The target was an ArsR family transcriptional regulator from Gammaproteobacteria: MFALKGVLRADTQEKILIYLLTRESGYGSEIAAFYSVAVNPVQKQLARLESDGVVVSHLVGKVRVFQLNPRYPFLEPLKLLLKAALNAYPPALSQALLIKRTRPRQAGKPLVAARTTEE

The starting binder was a nanobody: DVQLVESGGGLVQPGGSLRLSCAASGFTIRDYRMGWFRQAPGKEREFIGTIGGSIDFTWYAVSEKGRFTISRDNSKNTLYLQMNSLRPEDTAVYYCARSRRRGGGPDYEYWGQGTLVTVSS

Here is the predicted structure of the unmutated complex.
């Protein structure tokens, strides 16, 4: 079996990997909700990616949170491939992945902001 | 306390270059995802690009690709934005920002006061 087999086979794998690249971490239902897709395929692919050492997870309360494995031997080439894919996405999708919140959470900090979007 | 202080803004002619600095205190910039943003008068805040985080992710908005470079000096705890080939539409207040969480993420919670860049036409 080739080293990148699990990464290159399915849309769901790309969606998961791009989400974890841009958002640092996530859990199955959160990732599925972002893309408006079914949860079961996402959870199955997360389990496969973890079994193959591409991602790691830990429990936060009752939720299993995943992230890219910093010790994955091919992490740097994988990041280059995913960045190329991200650069090919429509700007609206790339922006939604990269920026979730731009409003300061700490009151009193001076910031020139034209608008805020709550999420 | 977390603080970010931008500097290096000013008046520059079209085609010119500027290097903006963002001095950080209260945290180590190596441990966080850092970003540059700008806001022109009457416009929404625009993402320029990001650097760092637990997987050392660097990415630039398509519109700024090739003219702007984000870098950092961890020994000075300082983030930089090198801007080349400046145009009048680059006139804006420029902000640096830090991710909410150590290790990164898409939430930019801590911001500087901004530095004004004016590119005269």
């Amino acid at each position: 079996m080739f080293a990148l087999k699990g990464v290159l086979r399915a849309d769901t794998q790309e969606k998961i990997l791009i989400y974890l690249l841009t958002r640092e971490s996530g859990y199955g239902s959160e990732i599925a909700a972002f893309y408006s897709v079914a949860v079961n395929p996402v959870q199955k692919q997360l389990a496969r990616l973890e079994s193959d050492g591409v991602v790691v997870s830990h429990l936060v309360g009752k939720v299993r949170v995943f992230q890219l494995n910093p010790r994955y031997p091919f992490l740097e080439p994988l990041k280059l491939l995913l960045k190329a894919a991200l650069n090919a996405y429509p700007p609206a999708l790339s922006q939604a992945l990269l920026i979730k919140r731009t409003r300061p959470r700490q009151a009193g900090k001076p910031l020139v902001a034209a608008r805020t979007t709550e999420e | 306390d977390v603080q970010l202080v931008e500097s290096g803004g000013g008046l520059v002619q079209p085609g010119g270059s500027l290097r903006l600095s963002c001095a950080a205190s209260g945290f180590t910039i190596r441990d966080y995802r850092m970003g540059w943003f700008r806001q022109a008068p009457g416009k929404e805040r625009e993402f320029i690009g990001t650097i760092g985080g637990s997987i050392d992710f660097t990415w630039y908005a398509v519109s700024e690709k090739g003219r702007f470079t984000i870098s950092r000096d961890n020994s000075k705890n300082t983030l930089y934005l090198q801007m080349n080939s400046l145009r009048p539409e680059d006139t804006a207040v420029y902000y640096c920002a830090r991710s909410r969480r150590r290790g990164g993420g898409p939430d930019y919670e801590y911001w500087g006061q901004g530095t004004l860049v004016t590119v005269s036409s």

The site combined helical target residues, including L21, K79, K83 and L98, with the loop at E24 and an extended stretch beginning at I99. The binder presented R33 from CDR1 to E24, CDR2 to the helices, and CDR3 and framework aromatics to the extended stretch. Numbering is sequential along each chain and follows no antibody scheme. All structures and changes in binding were computed rather than measured. Each mutant was made from, and compared with, the best design so far, called the incumbent.

Against the starting design, D56S was predicted to bind more weakly. Serine kept the backbone hydrogen bond to target K79, but the pose shifted, and binder I55 traded its own backbone bond to that lysine for a packing contact. Aspartate may have helped position the loop, even though its direct bond used only the main chain.

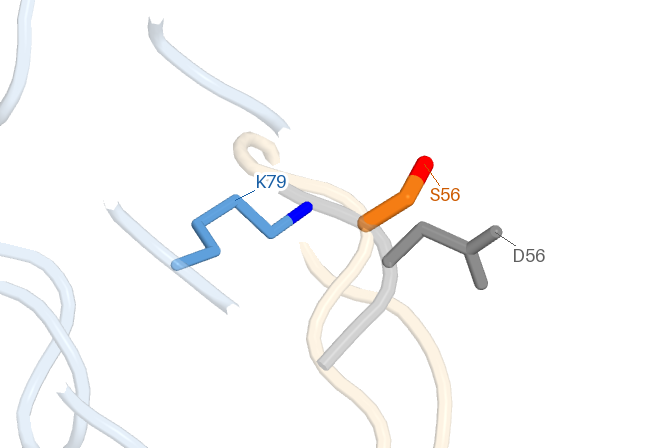
D56S is shown beside target K79, with the old side chain gray, the new one orange and target residues blue. These views use one predicted model apiece and draw its polar contacts as dashes; only those that persist from model to model count as bonds in the text.

With G103V/E109D, the modelled binder held the target about as firmly, and the incumbent stayed. Valine, like glycine, only grazed target E24, while the shorter aspartate gave up glutamate's packing against target R105. The pose moved, costing binder R33 its bond to target L21 and binder W59 its contact with target S94. The contacts did not explain why these losses were tolerated.

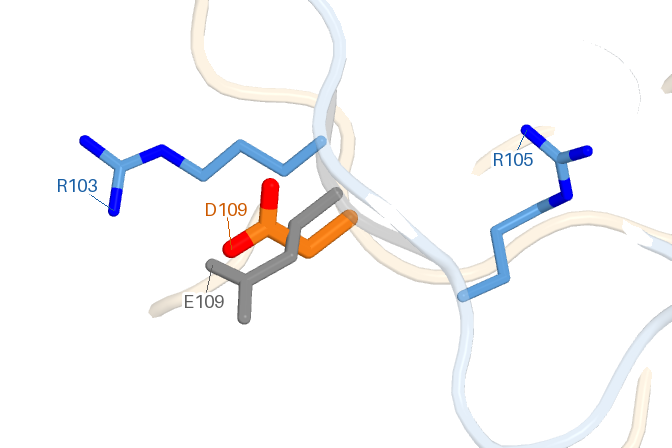
E109D is shown with target R103 and R105.

Checked in silico, R33G/D56G looked like a severe downgrade. Binder R33 had formed a salt bridge with target E24 and hydrogen bonds to the backbone of target L21 and T22, while binder D56 had bonded to target K79. The mutant could not be placed reliably. Glycine offers neither arginine's charge nor its side-chain donors, a likely cause, although the second swap may have contributed.

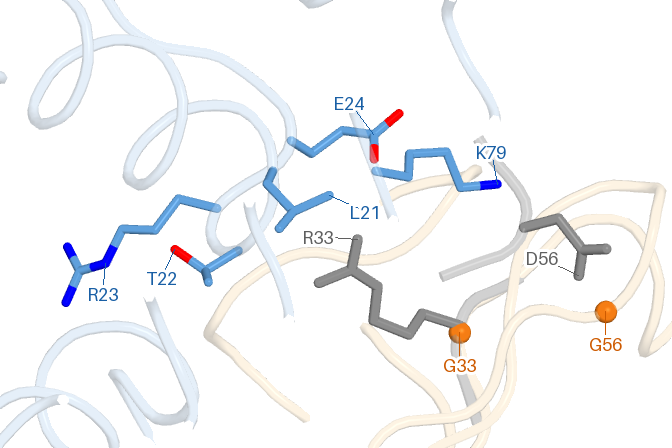
R33G/D56G is laid onto the incumbent's pose beside target L21, T22, R23, E24 and K79.

In a word, the prediction for Y110Q was neutral. Tyrosine at this CDR3 position had made no lasting contact, and glutamine merely brushed target R105, so there was apparently little to lose or gain. The swap was not kept.

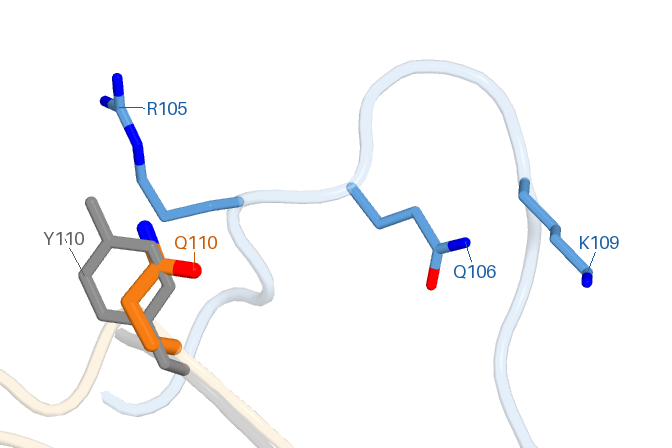
Y110Q is shown with target R105, Q106 and K109.

Relative to the incumbent, R33G/P106G gave far weaker predicted binding, with no dependable pose. Besides removing the arginine, it replaced a CDR3 proline that had rested against target R23, I99 and K100 and shared a main-chain hydrogen bond with that lysine. Both mutants carrying R33G had now lost their pose, which cast suspicion on that swap and left the effect of P106G unknown.

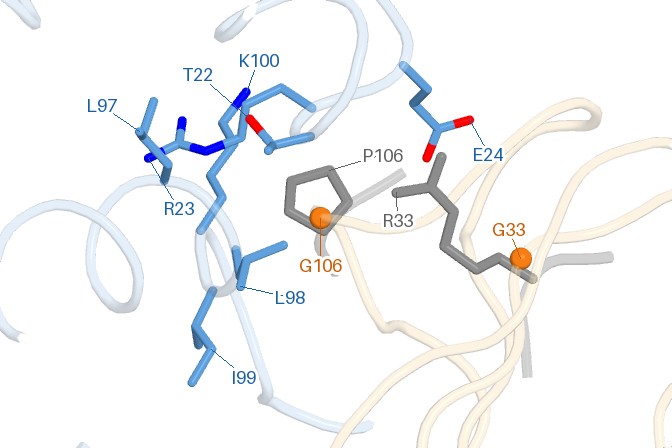
R33G/P106G is shown with target T22, R23, E24 and L97 through K100.

With G105Y, the binder was expected to hold the target less firmly. Glycine had skimmed target R23 and E24, whereas tyrosine lay against target R23 and K100, and neighboring CDR3 residues gained contacts with target L98. However, the pose shifted, breaking the links from binder R33, S54 and I55 to target L21, E24 and L68, respectively. The ring seemed to gain local packing at the other loops' expense.

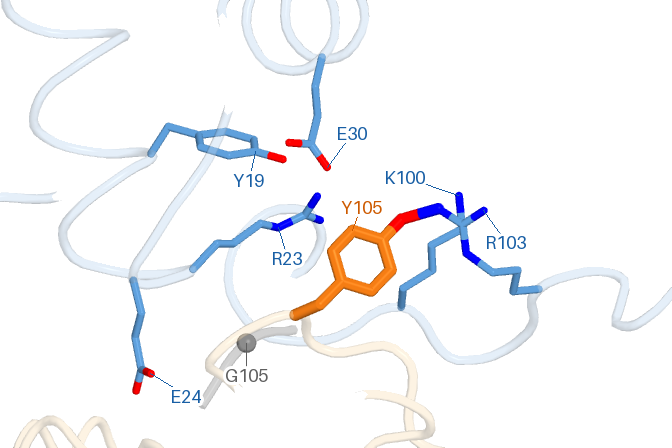
G105Y is shown with target Y19, R23, E24, E30, K100 and R103.

Evaluated computationally, S54H looked like an upgrade and became the incumbent. Serine at this CDR2 position had offered only a hydrogen bond to target E24. Histidine bonded to that glutamate through both side chain and backbone, nestled against target E24 and Q67, and formed a hydrogen bond to the backbone of target L68. Its ring, which combines a flat surface with polar nitrogens, probably bridged a gap that serine was too short to span.

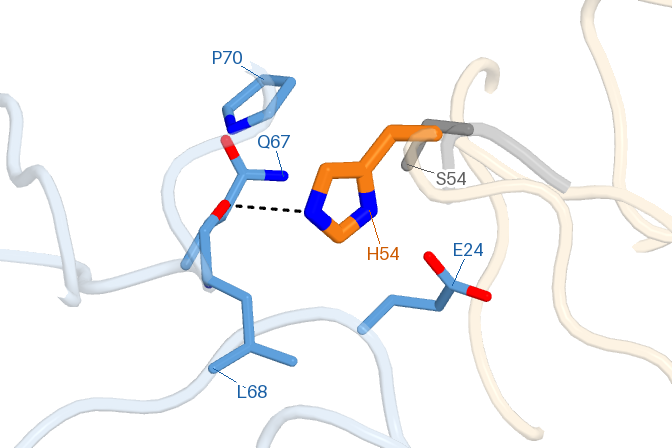
S54H is shown with target E24, Q67, L68 and P70.

The computed verdict on R33H/P106I was much worse. No reliable pose remained to preserve the arginine's network around target E24 or the proline's contacts around target K100. Histidine is shorter than arginine and isoleucine is bulkier than proline, so either swap could have disturbed the fit.

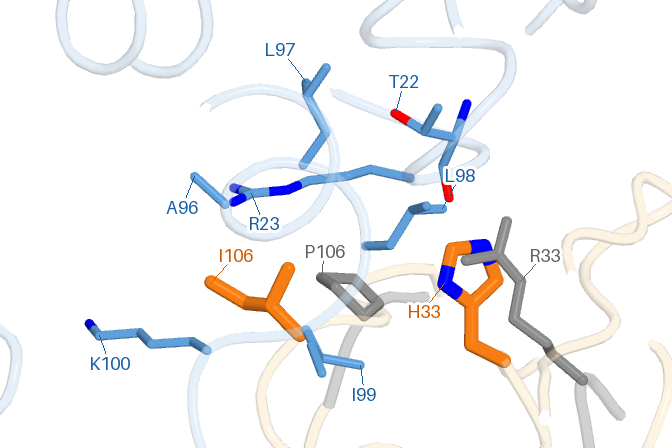
R33H/P106I is shown with target T22, R23 and A96 through K100.

Compared with the incumbent, F57V was predicted to bind far more weakly. The CDR2 phenylalanine had lain among target L21, K83 and L98, and with valine the binder found no convincing placement. A small branched side chain presumably could not span these helical residues as the ring had, despite also being hydrophobic.

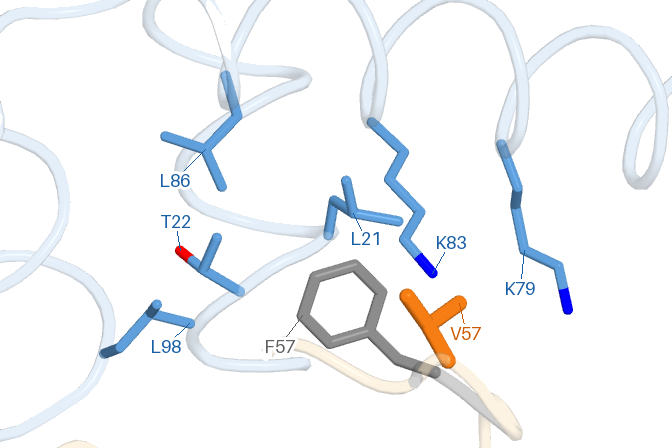
F57V is shown with target L21, T22, K79, K83, L86 and L98.

With R33H alone, the modelled binder held the target far less firmly. This swap was therefore enough to unsettle the pose without P106I. Histidine is mostly uncharged at neutral pH and lacks arginine's reach, so it probably could not pair with target E24 while also bonding to the backbone of target L21 and T22.

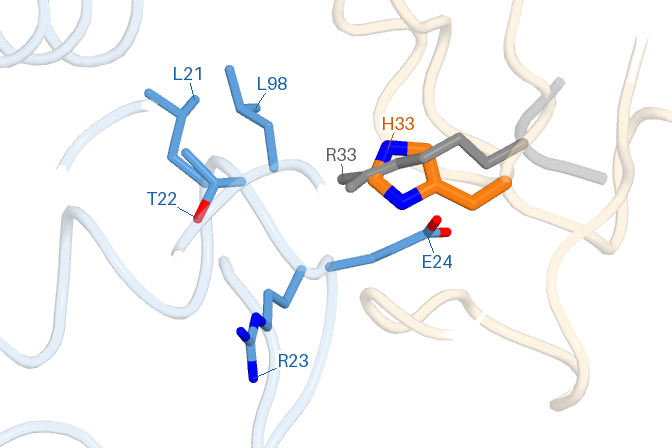
R33H is shown with target L21 through E24 and L98.

In silico, R33G/H54S appeared to be a large downgrade. It removed both the arginine and the histidine that had engaged target E24, leaving no trustworthy pose. Because H54S restored the original serine, this mutant differed from the starting design only by R33G. That design had adopted a defined pose, so the comparison again pointed to the arginine as an anchor.

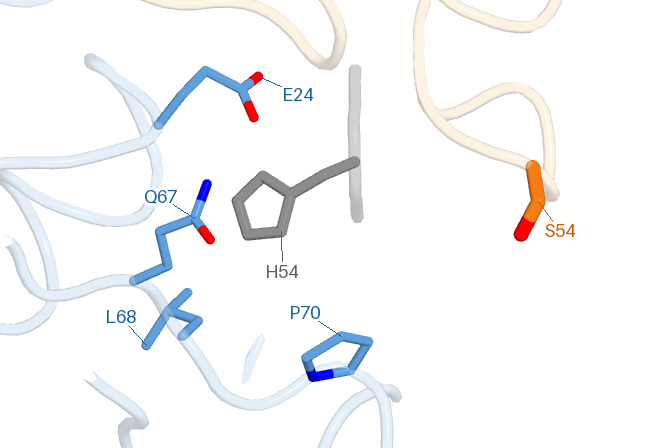
H54S is laid onto the incumbent's pose beside target E24, Q67, L68 and P70.

Summed up in a word, the prediction for I55M was worse. Isoleucine had fitted against target L21, L68 and L75. Of these, methionine retained only L68, although it leaned on target K79 and kept the backbone bond there. As the pose shifted, binder R33 lost its bond to target L21, and binder H54 lost side-chain contacts with target E24. The compact, branched isoleucine may have seated CDR2 better than a long, flexible chain could.

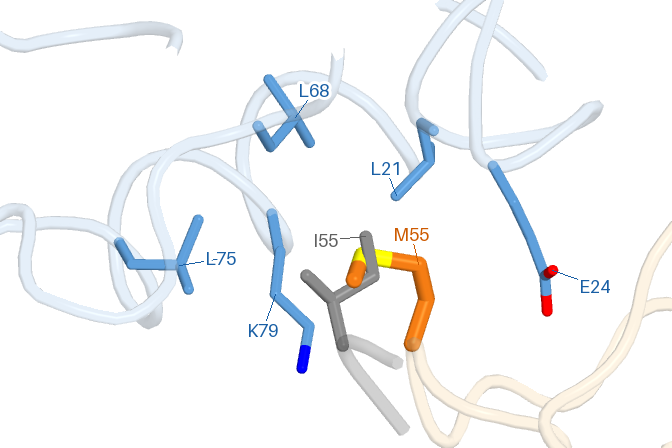
I55M is shown with target L21, E24, L68, L75 and K79.

Set against the incumbent, G103D/P106G gave stronger predicted binding, and both swaps were carried forward. Binder position 103 went from grazing target E24 to making a backbone hydrogen bond with target S25. Binder G106 gave up proline's packing but paired with the main chain of target R101 as well as K100. In the shifted pose, binder G105 bonded to the backbone of target R23, binder D107 exchanged packing at target K100 for a salt bridge with target R101, and binder I55 settled against target K79. Glycine's flexibility and free amide hydrogen may have let CDR3 align with the target strand, but neither swap was tested alone.

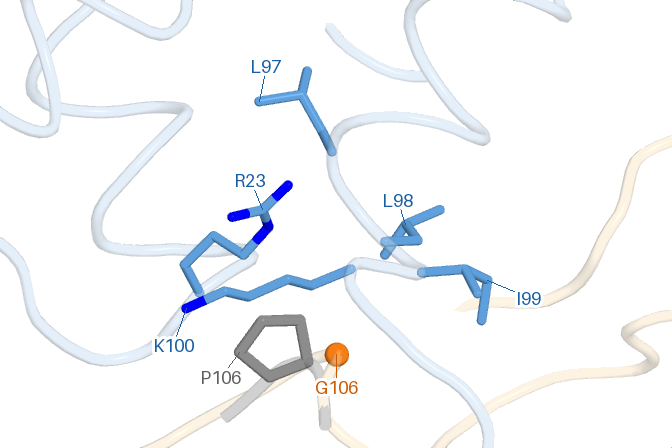
P106G is shown with target R23 and L97 through K100.

With G52R/H54S, the binder was predicted to grip the target far less firmly. Binder G52 had lain just within reach of target E24, while binder H54 had engaged target E24, Q67, L68 and P70. The mutant had no well-defined pose. Since serine had supported one in the starting design, crowding by arginine was a plausible cause, perhaps compounded by the loss of histidine.

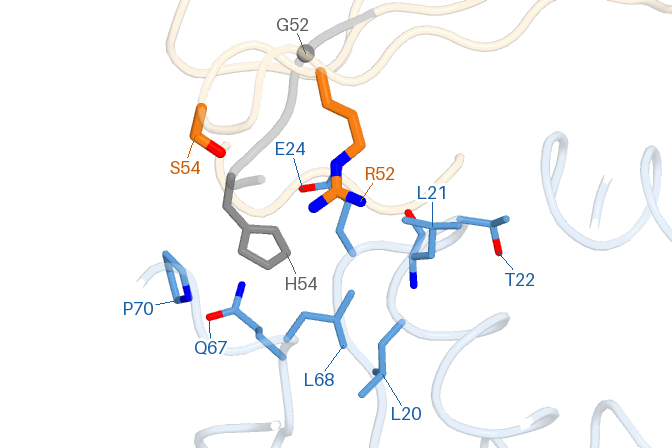
G52R/H54S is laid onto the incumbent's pose beside target L20 through T22, E24, Q67, L68 and P70.

When modelled, D103G/G104E looked like an upgrade, and it replaced the incumbent. Binder position 103 kept its backbone bond to target S25 on returning to glycine, so that bond did not require aspartate. Binder position 104, previously in glancing contact with target R23 and E24, gained a backbone hydrogen bond to the latter, while binder H54 stopped packing against it. The benefit may have come from loop shape, since the new glutamate formed no salt bridge, but it could not be assigned to either swap.

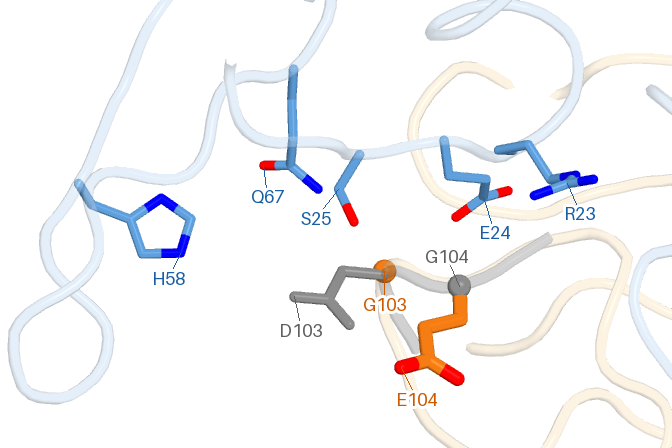
D103G/G104E is shown with target R23, E24, S25, H58 and Q67.

Put briefly, the prediction for G53R was far worse. Arginine formed a salt bridge with target E24, which glycine had scarcely reached. Yet hydrogen bonds from binder H54, D56 and W111 to target E24, K79 and R103, respectively, disappeared. A bulky residue probably distorted the CDR2 turn, at a cost the new charge pair could not repay.

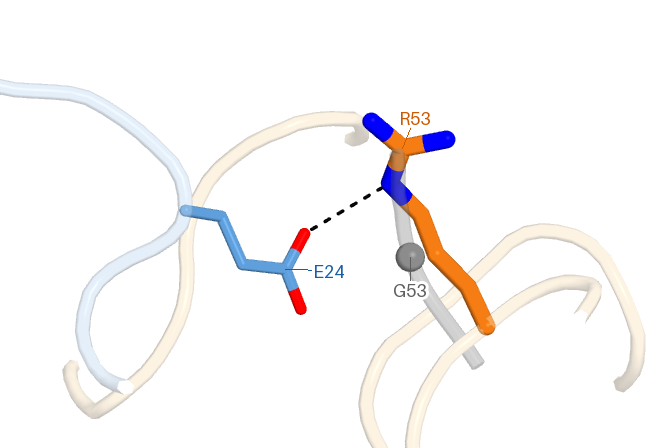
G53R is shown with target E24.

Next to the incumbent, R100Y/G106T was computed to bind more weakly. Tyrosine removed a positive charge near target R103 and rested on target R105. Threonine kept glycine's main-chain bonds and added packing against target R23, L98, I99 and K100. However, binder Y108 and W111 lost their hydrogen bonds to the backbone of target R103. The new packing may have disturbed the pairing along the strand, though either swap could have been responsible.

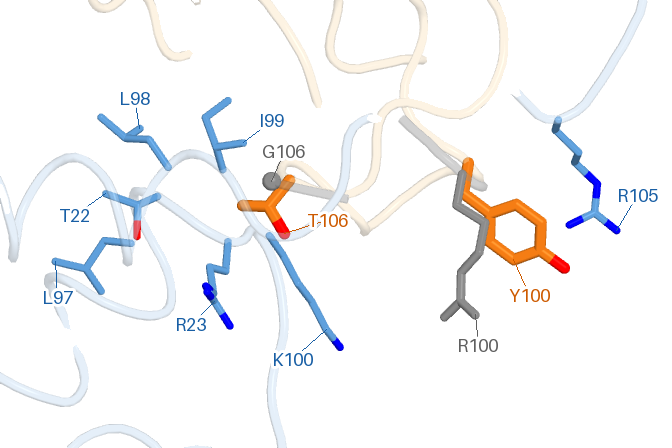
R100Y/G106T is shown with target T22, R23, L97 through K100 and R105.

The best design carried S54H/G104E/P106G relative to the start and was predicted to bind far better, with a confidently modelled interface: DVQLVESGGGLVQPGGSLRLSCAASGFTIRDYRMGWFRQAPGKEREFIGTIGGHIDFTWYAVSEKGRFTISRDNSKNTLYLQMNSLRPEDTAVYYCARSRRRGEGGDYEYWGQGTLVTVSS

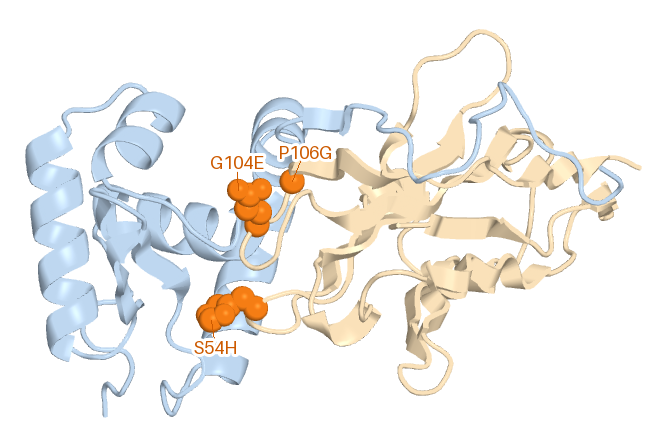
The whole final complex is shown with the target pale blue, the binder pale orange and side chains that differ from the start as orange spheres.

Overall, the predictions favored a binder anchored by R33, whose long, charged side chain joined target E24 to the nearby backbone. In CDR2 they favored a polar ring at H54, a branched hydrophobic residue at I55 and a large aromatic at F57, with aspartate preferred to serine at 56. Binder F37, F47, W59 and W111 supplied further aromatic contacts, although none was varied.

In CDR3, the predictions favored main-chain hydrogen bonding to target R23 through S25 and along the stretch from target K100 to R105. The best loop combined E104 with glycines at 103, 105 and 106, while its acidic D107 and E109 met the target's arginines. The swaps to avoid were those that shortened binder R33 or F57, put arginine into the CDR2 glycines, particularly G53, or added bulk, as G105Y did, at the cost of hydrogen bonds elsewhere.